Designing a minibinder against a Trypanozoon yippee-like protein

A phenylalanine on one strand of the target, the yippee-like protein of Trypanozoon, was the most distinctive residue of this site, with side chains from several parts of a 92-residue helical binder gathered around its ring. All the structures and binding effects described here came from computation, and none from experiment.

Target sequence: MVQRIRVLHCGVDSYGCGHCGAYFCDKSDVISRNFNGKFGKAYLVSRCFNFYFGPAEEKELMTGKHIVRDAFCSNCDSYFGWTYDFAYEDKERYKVSRFVVERQLLQAIAAGPAAGS

Starting binder: NPDEITEEEKEKARAAIKKYDEIFAGAGKDSKEAFQQMLQIMKNTDALTKEDFLRELRNNPEYRETYRYVEPYLPEIKLFLEVFFRQLRLRQ

This is the structural model for those sequences.
Amino acid sequence: MVQRIRVLHCGVDSYGCGHCGAYFCDKSDVISRNFNGKFGKAYLVSRCFNFYFGPAEEKELMTGKHIVRDAFCSNCDSYFGWTYDFAYEDKERYKVSRFVVERQLLQAIAAGPAAGS
Amino acid sequence: NPDEITEEEKEKARAAIKKYDEIFAGAGKDSKEAFQQMLQIMKNTDALTKEDFLRELRNNPEYRETYRYVEPYLPEIKLFLEVFFRQLRLRQ
């Protein structure tokens, strides 16, 4: 595994790309586990790394109309979730600029002993 | 209510986001990713404004190619940044 895939592996438990293991976020970045994605359970996370976005699409979600973008792993191009650009309903605005990551498309990365500290 | 988004603001936001995508459809992947990365890094900085973002984009050598690409479209990019930062303020 490349060094940047494990950059937070030694310090904290995290989630990474299920396909290639690239680091996405810390487990402490999860705000809610009560989301649903295209492939089952999904998490709302406050920040993510090693990604790029697709084009904006206006979608009528179960919680109302939003503008969203698919998110892809920057290392292997695998889809793993989406972000919210805009929420039309005030009560849904807490999601903007945050990520929904599909749990089935992640792998957990356990914190390990500090390497060479 | 100044914290509520009007129907006019919703239409302006949709148009700004669409124009942003049109501008970046012609960009190289690196420039688009750099712009998105900088937005995500800077979204958590207290007192960040669209002017602060554009100043960093213009002055940081790592973003020189990205700034050169967006410079002809600065009016449209500013509208997108207004939407982005307004949504962040309302999220609080």
């Amino acid at each position: 595994m490349v060094q940047r895939i494990r950059v937070l592996h030694c310090g904290v438990d995290s989630y990474g790309c299920g396909h290639c293991g690239a680091y996405f976020c810390d487990k402490s970045d999860v705000i809610s586990r009560n989301f649903n994605g295209k492939f089952g359970k999904a998490y709302l996370v406050s920040r993510c790394f090693n990604f790029y976005f697709g084009p904006a699409e206006e979608k009528e979600l179960m919680t109302g109309k939003h503008i969203v973008r698919d998110a892809f792993c920057s290392n292997c191009d695998s889809y793993f979730g989406w972000t919210y650009d805009f929420a039309y309903e005030d009560k849904e605005r807490y999601k903007v600029s945050r990520f929904v990551v599909e749990r089935q498309l992640l792998q957990a990365i356990a914190a390990g002993p500090a390497a060479g500290s | 209510n100044p914290d509520e988004i009007t129907e006019e603001e919703k239409e302006k936001a949709r148009a700004a986001i669409k124009k942003y995508d049109e501008i970046f459809a012609g960009a190289g992947k690196d420039s688009k990713e750099a712009f998105q990365q900088m937005l995500q890094i800077m979204k958590n900085t207290d007192a960040l404004t669209k002017e602060d973002f554009l100043r960093e984009l213009r002055n940081n050598p790592e973003y020189r190619e990205t700034y050169r690409y967006v410079e002809p479209y600065l009016p449209e990019i500013k509208l997108f940044l207004e939407v982005f930062f307004r949504q962040l303020r309302l999220r609080q």

That phenylalanine was F86, surrounded by the binder's I5, K10, A13, V83 and Q87. Binder helix 1 made salt bridges from R14 to the target's E58 and from D21 to its R69. Helix 2 lay across the target's aromatic F51, Y52, F53 and F99, while helix 4 reached its R93, Y94 and V96. This design served as the current lead until a variant improved on it.

Consider trial 1, L88K, which was predicted to worsen binding greatly. The leucine, on binder helix 4, had only grazed the target's S97, and the lysine made no lasting contact. The binder's K43 lost its hydrogen bond to the S97 backbone, and K43 and F84 packed against that serine instead. These small changes did not explain so large a drop.

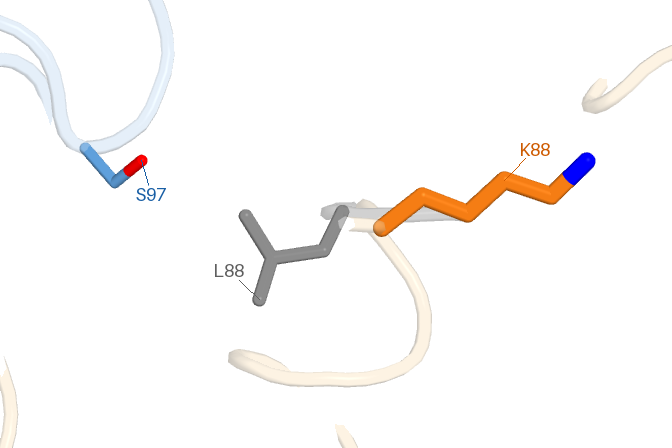
L88K beside the target's S97, with the old side chain in gray, the new one in orange and the target in blue. Throughout, dashed lines are the polar contacts of just the one model drawn; the discussion ignores those that don't recur across predictions.

In trial 2, Q40A with V70I made the binder bind no differently, by prediction, and the lead was unchanged. On helix 2, Q40 had packed against the target's F51 and F99; alanine kept only F51. The binder's Q37 gained packing and a backbone hydrogen bond with F51, perhaps compensating. Position 70 made no steady contact with either side chain.

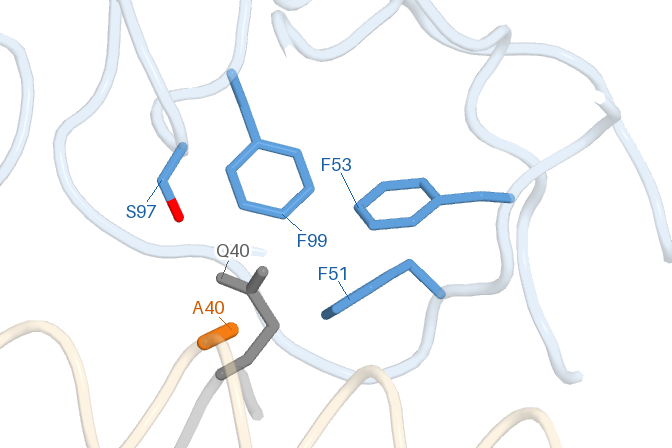
Q40A with the target's F51, F53, S97 and F99.

Trial 3 combined I17T, K29F, K32M and Q40M, and the variant's affinity was estimated to be far lower than that of the current lead. On helix 1, the smaller, polar threonine gave up the isoleucine's packing on the target's I67. F29 lost the lysine's contact with the target's Y52 and its salt bridge to D77, M40 left the aromatic rings, and position 32 still only brushed F53. The whole binder shifted, so no single loss could be blamed.

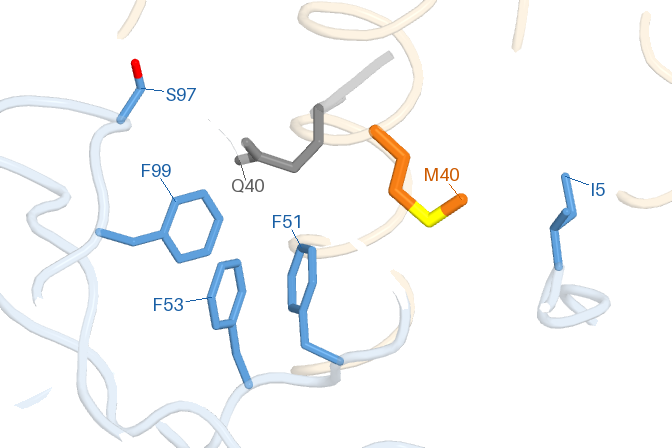
Q40M with the target's I5, F51, F53, S97 and F99.

It seemed from the modelling that the trial 4 variant, F84L with L90E, bound less strongly than the current lead. On helix 4, E90 kept the leucine's packing against the target's R93 and added a salt bridge, while position 84 remained marginal. The binder's Q40, however, lost the target's F51 and packed on R47. An exposed salt bridge competes with water, and this one may have been worth too little to offset the other changes.

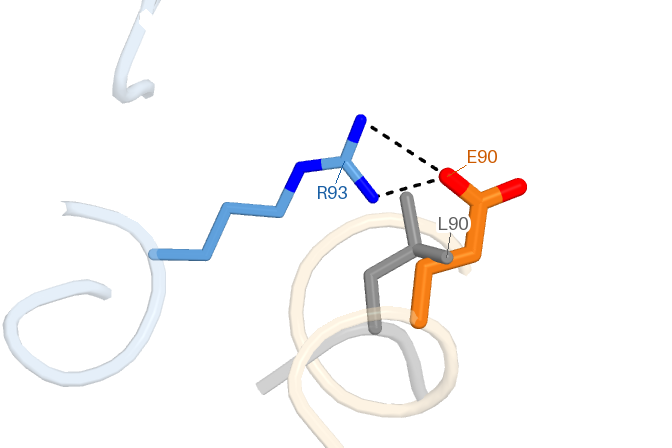
L90E beside the target's R93.

When it came to Q40M and K43E in trial 5, predicted binding got worse. M40 kept the target's F51 and traded F99 for F49. K43 had hydrogen-bonded to the backbone of the target's S46 and S97, whereas E43 bonded only to S97. A carboxylate cannot donate hydrogen bonds to backbone carbonyls as lysine can, which may have contributed.

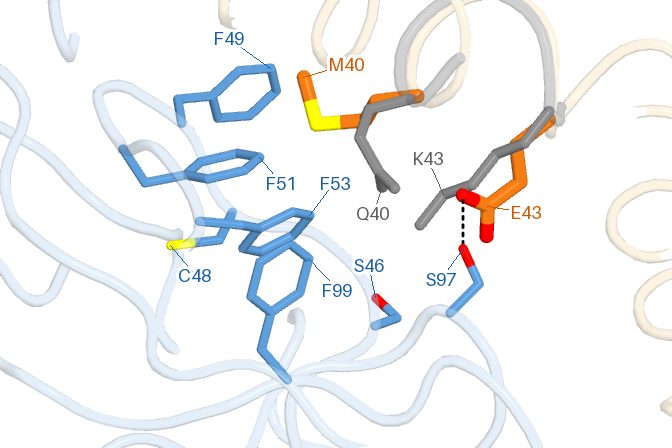
Q40M and K43E with the target's S46, F49, F51, S97 and F99.

Trial 6 brought together K10M, L88Q, L90W and R91M, which were expected to worsen binding severely. No reliable placement emerged, so only the old contacts could be read. The binder's K10 had lain against the target's F86 and Y88, and L90 against R93. Its R91 had packed on R93, Y94 and R98 and hydrogen-bonded to the V96 backbone, a bond that methionine's side chain could not supply.

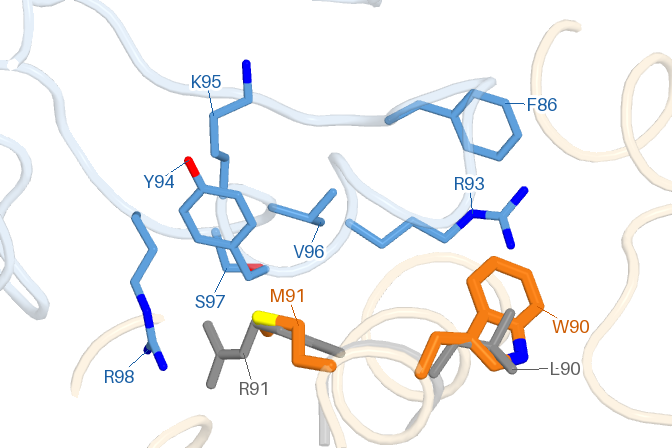
R91M and L90W near the target's R93, Y94, V96 and R98.

K10D and Q87Y, in trial 7, made the binder bind much worse in the calculation, with no dependable pose. Both original residues had touched the target's F86, and Q87 had also reached R93 and V96. Aspartate lacks the long aliphatic stem that lysine lays against a ring, and tyrosine may have crowded the space that glutamine filled.

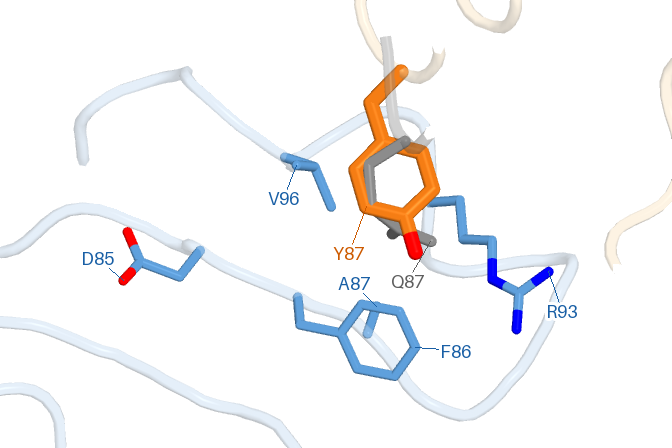
Q87Y with the target's F86, R93 and V96.

For I5A, K10Y, K29M and E33R in trial 8, affinity was estimated to be far below the current lead's. The variant could not be placed with confidence. The binder's I5 and K10 had both covered the target's F86, and its K29 and E33 had both rested on Y52, so two separate patches were disturbed at once.

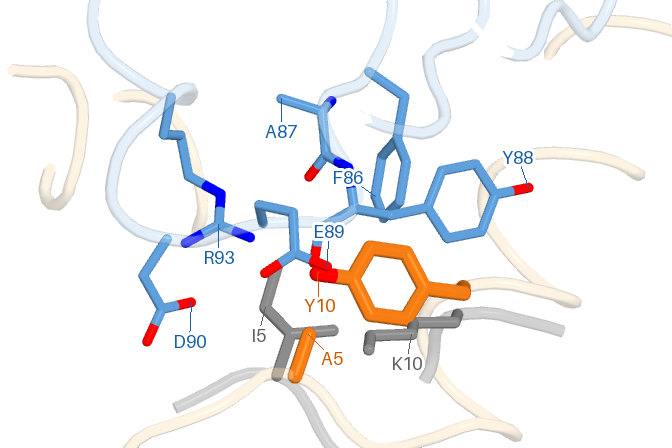
K10Y and I5A near the target's F86, Y88 and R93, with the variant laid onto the earlier design's pose.

It seemed that the D46G variant of trial 9 would bind more strongly, according to the model, and it became the current lead. Neither residue at this loop position held a contact with the target, but the binder's nearby N44 now packed against the target's R47. The effect was presumably indirect: glycine allows backbone angles that other residues disfavor, and may have let the end of helix 2 settle closer.

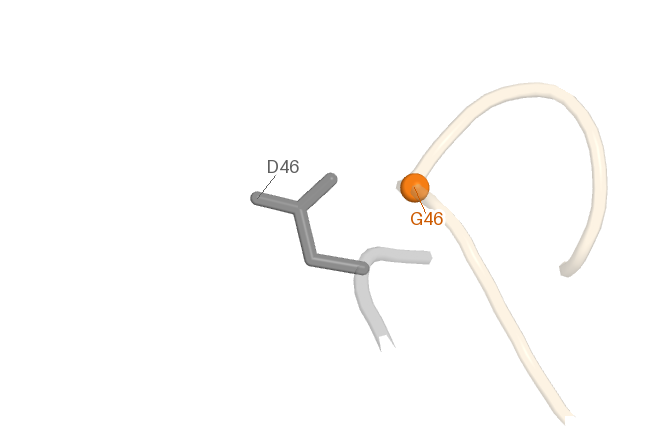
D46G, with no target residue close enough to be drawn.

As for D3E, E33Q, Y69H and L88K in trial 10, computed binding got much worse, and no credible pose was found. Of these binder residues, only E33 had been firmly engaged, packing on the target's Y52 and, in the current lead, forming a salt bridge with R4. Glutamine removed that charge, though the other edits could equally have mattered.

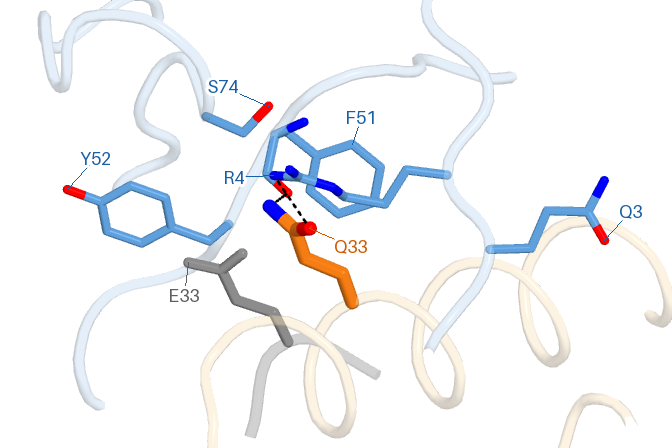
E33Q with the target's R4 and Y52 among the surrounding residues.

Consider next trial 11, I17V with Q40Y, which was predicted to weaken binding sharply. V17 still packed against the target's I67, and Y40 added F53 and S97 to the glutamine's F51 and F99. The binder's K43, F84 and R91 also gained contacts with S97. The interface looked fuller, so the contacts did not account for the result.

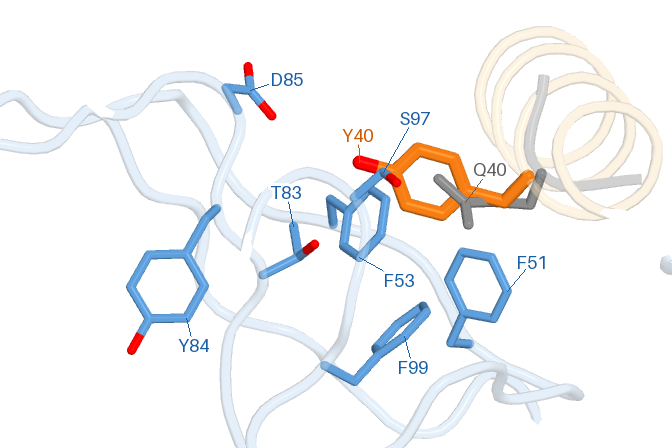
Q40Y among the target's F51, F53, S97 and F99.

The trial 12 edits, I5T, D21K, E65Y and Q87F, left the binder a far poorer one by prediction, without a trustworthy pose. Its D21 had paired with the target's R69 and hydrogen-bonded to the A56 backbone, so lysine probably replaced attraction with repulsion. The edits at 5 and 87 also altered two of the side chains around the target's F86.

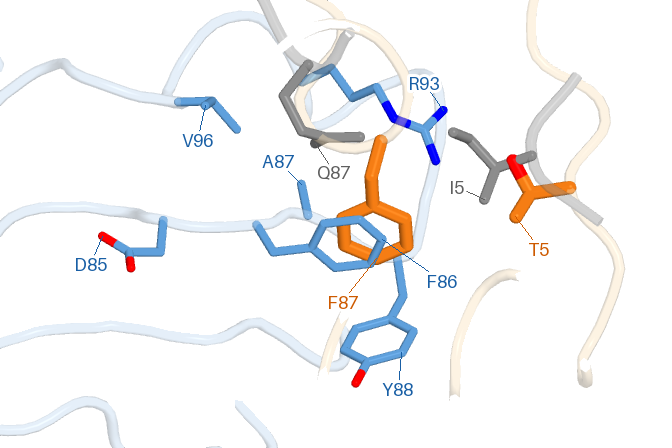
Q87F and I5T near the target's F86, R93 and V96, with the variant laid onto the earlier design's pose.

With E33Q, Q40E, K43F and L90Q in trial 13, estimated affinity was much lower than the current lead's. Q33 kept the target's Y52 but lost the salt bridge to R4, and E40 came away from F51, scarcely reaching F99. F43 exchanged the lysine's backbone hydrogen bonds for packing on S97 alone. Q90 gained a hydrogen bond to the target's R93, but the binder's K10 lost F86. Weaker coverage of the aromatic residues was a plausible cause.

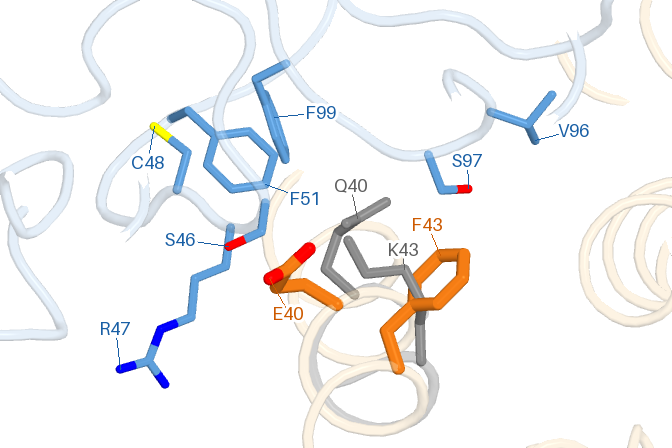
Q40E and K43F with the target's S46, F51, S97 and F99.

The trial 14 variant, K29F with L90Y, seemed in the model to bind far less strongly, and its position was unresolved. The binder's K29 had rested on the target's Y52 and paired with D77, though close to the like-charged R4, and L90 had packed on R93. Rings can stack against tyrosine and arginine, but nothing showed that these did.

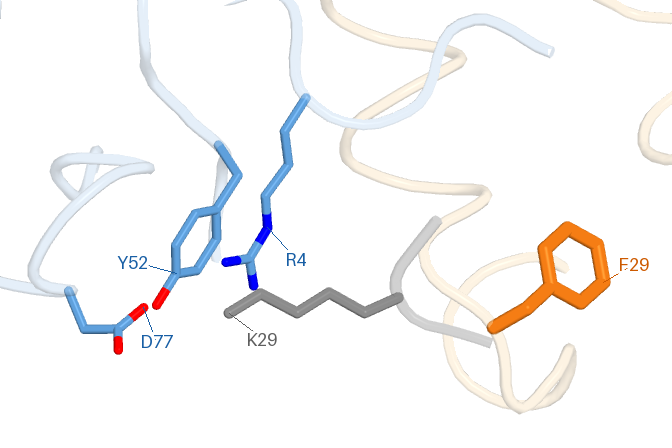
K29F near the target's R4, Y52 and D77, with the variant laid onto the earlier design's pose.

When it came to I5Q and K29L in trial 15, expected binding fell steeply, again without a convincing placement. Glutamine put a polar amide where the binder's I5 had covered the target's F86 and R93, and leucine could not pair with D77. Alanine, threonine and glutamine at position 5 had all appeared in poor variants, hinting at a need for hydrophobic bulk, though none was tested alone.

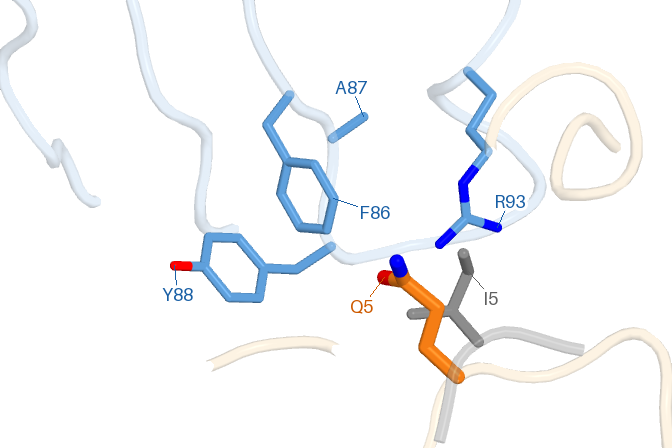
I5Q near the target's F86 and R93, with the variant laid onto the earlier design's pose.

Take D30Y, E33W, E62L and Q87E in trial 16, which were computed to worsen binding greatly. The complex was too uncertain to interpret. The binder's D30 and E62 had only skimmed the target's N-terminus. Tryptophan ruled out the salt bridge from E33 to the target's R4, and glutamate put a charge where Q87 had packed on F86 and hydrogen-bonded to the A87 backbone.

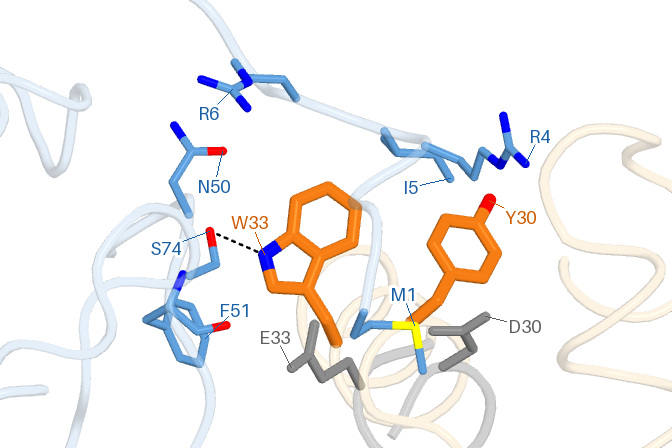
E33W and D30Y with the target's M1, R4, I5 and F51.

In trial 17, A13G, K29T, D30E and E33D made predicted binding much worse and left no reliable pose. Glycine removed the methyl group that touched the target's F86 and may have loosened binder helix 1. The shorter side chains at 29 and 33 would have had less reach toward the target's Y52, D77 and R4.

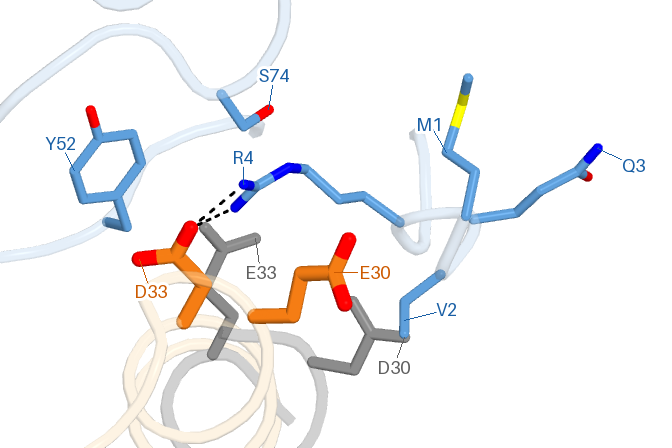
E33D and D30E with the target's V2, Q3, R4 and Y52.

For F24Y, K43F, K78E and F85Y in trial 18, affinity was estimated to be higher than the current lead's, and the variant took its place. Only position 43 engaged the target, giving up the lysine's backbone hydrogen bonds to pack against F53, T83, S97 and F99. The binder's K29 lost the target's Y52 and D77, E33 moved from Y52 to V2, A34 also reached V2, and Q36 took up Y52. An aromatic ring among aromatic neighbors was the likeliest source of the gain, but it was not isolated, and in trial 13 the same ring had packed only on S97.

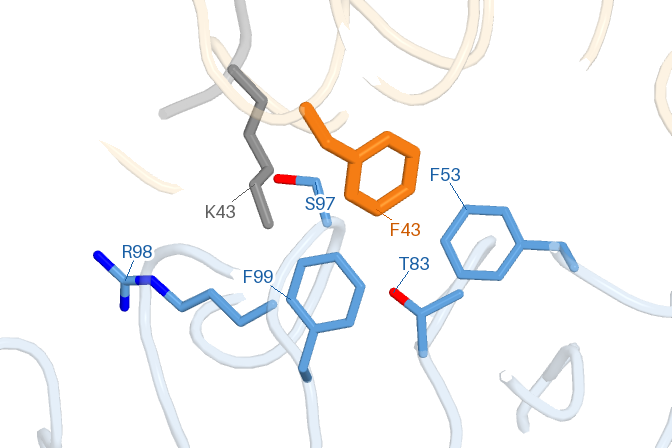
K43F with the target's F53, T83, S97 and F99, the old binder laid onto the new pose.

It seemed from the prediction that E4K with L88K, in trial 19, bound more strongly than the current lead, and both edits were kept. Position 4 only grazed the target's D90 before and after, as position 88 did S97. The binder's D30, Q36 and Q37 gained contacts with the target's V2, F53 and Q3, respectively, while its R14 lost I67 and two backbone hydrogen bonds from helix 2 disappeared. Lysine near D90 may have been electrostatically kinder than glutamate. L88K had fared badly alone in trial 1, so either its effect depended on context or E4K outweighed it.

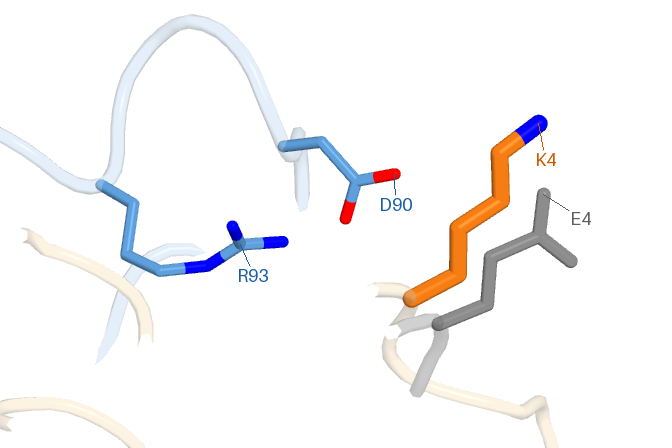
E4K near the target's D90 and R93.

This was the best design overall, carrying E4K, F24Y, K43F, D46G, K78E, F85Y and L88K. It was predicted to bind far better than the start, with a confidently modelled interface.

Final binder: NPDKITEEEKEKARAAIKKYDEIYAGAGKDSKEAFQQMLQIMFNTGALTKEDFLRELRNNPEYRETYRYVEPYLPEIELFLEVFYRQKRLRQ

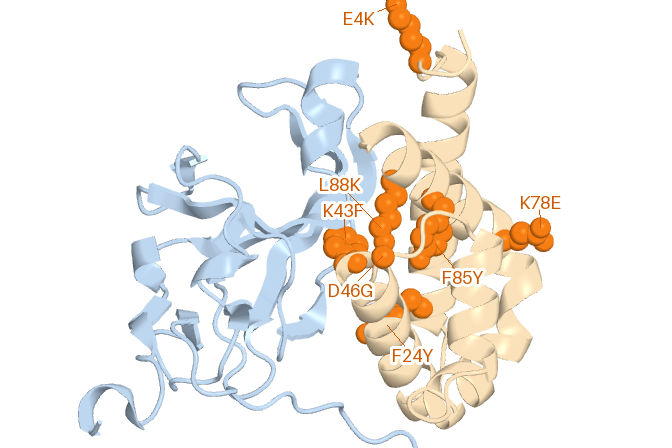
The final complex, with the target in pale blue, the binder in pale orange and side chains that differ from the start as orange spheres.

The predictions favored keeping the target's F86 enclosed by the binder's hydrophobic I5, small A13 and V83, and the long stems of K10 and Q87. On helix 1 they favored isoleucine at 17 against the target's I67, with R14 and D21 complementing its E58 and R69. On helix 4, the best design retained L90 against the target's R93 and R91 bonded to the V96 backbone. On helix 2, they favored glutamines at 36, 37 and 40 for backbone hydrogen bonds, phenylalanine at 43 where it could reach the target's F53 and F99, and glycine in the loop at 46. The salt bridge from the binder's K29 was dispensable in that arrangement.

They disfavored variants that disturbed the ring of side chains around the target's F86, reversed the charge facing its R69, or put tyrosine, methionine or glutamate at binder position 40, although those edits always came with others. An extra salt bridge or a fuller interface was not enough to raise predicted affinity, and the same edit could fare differently in different company.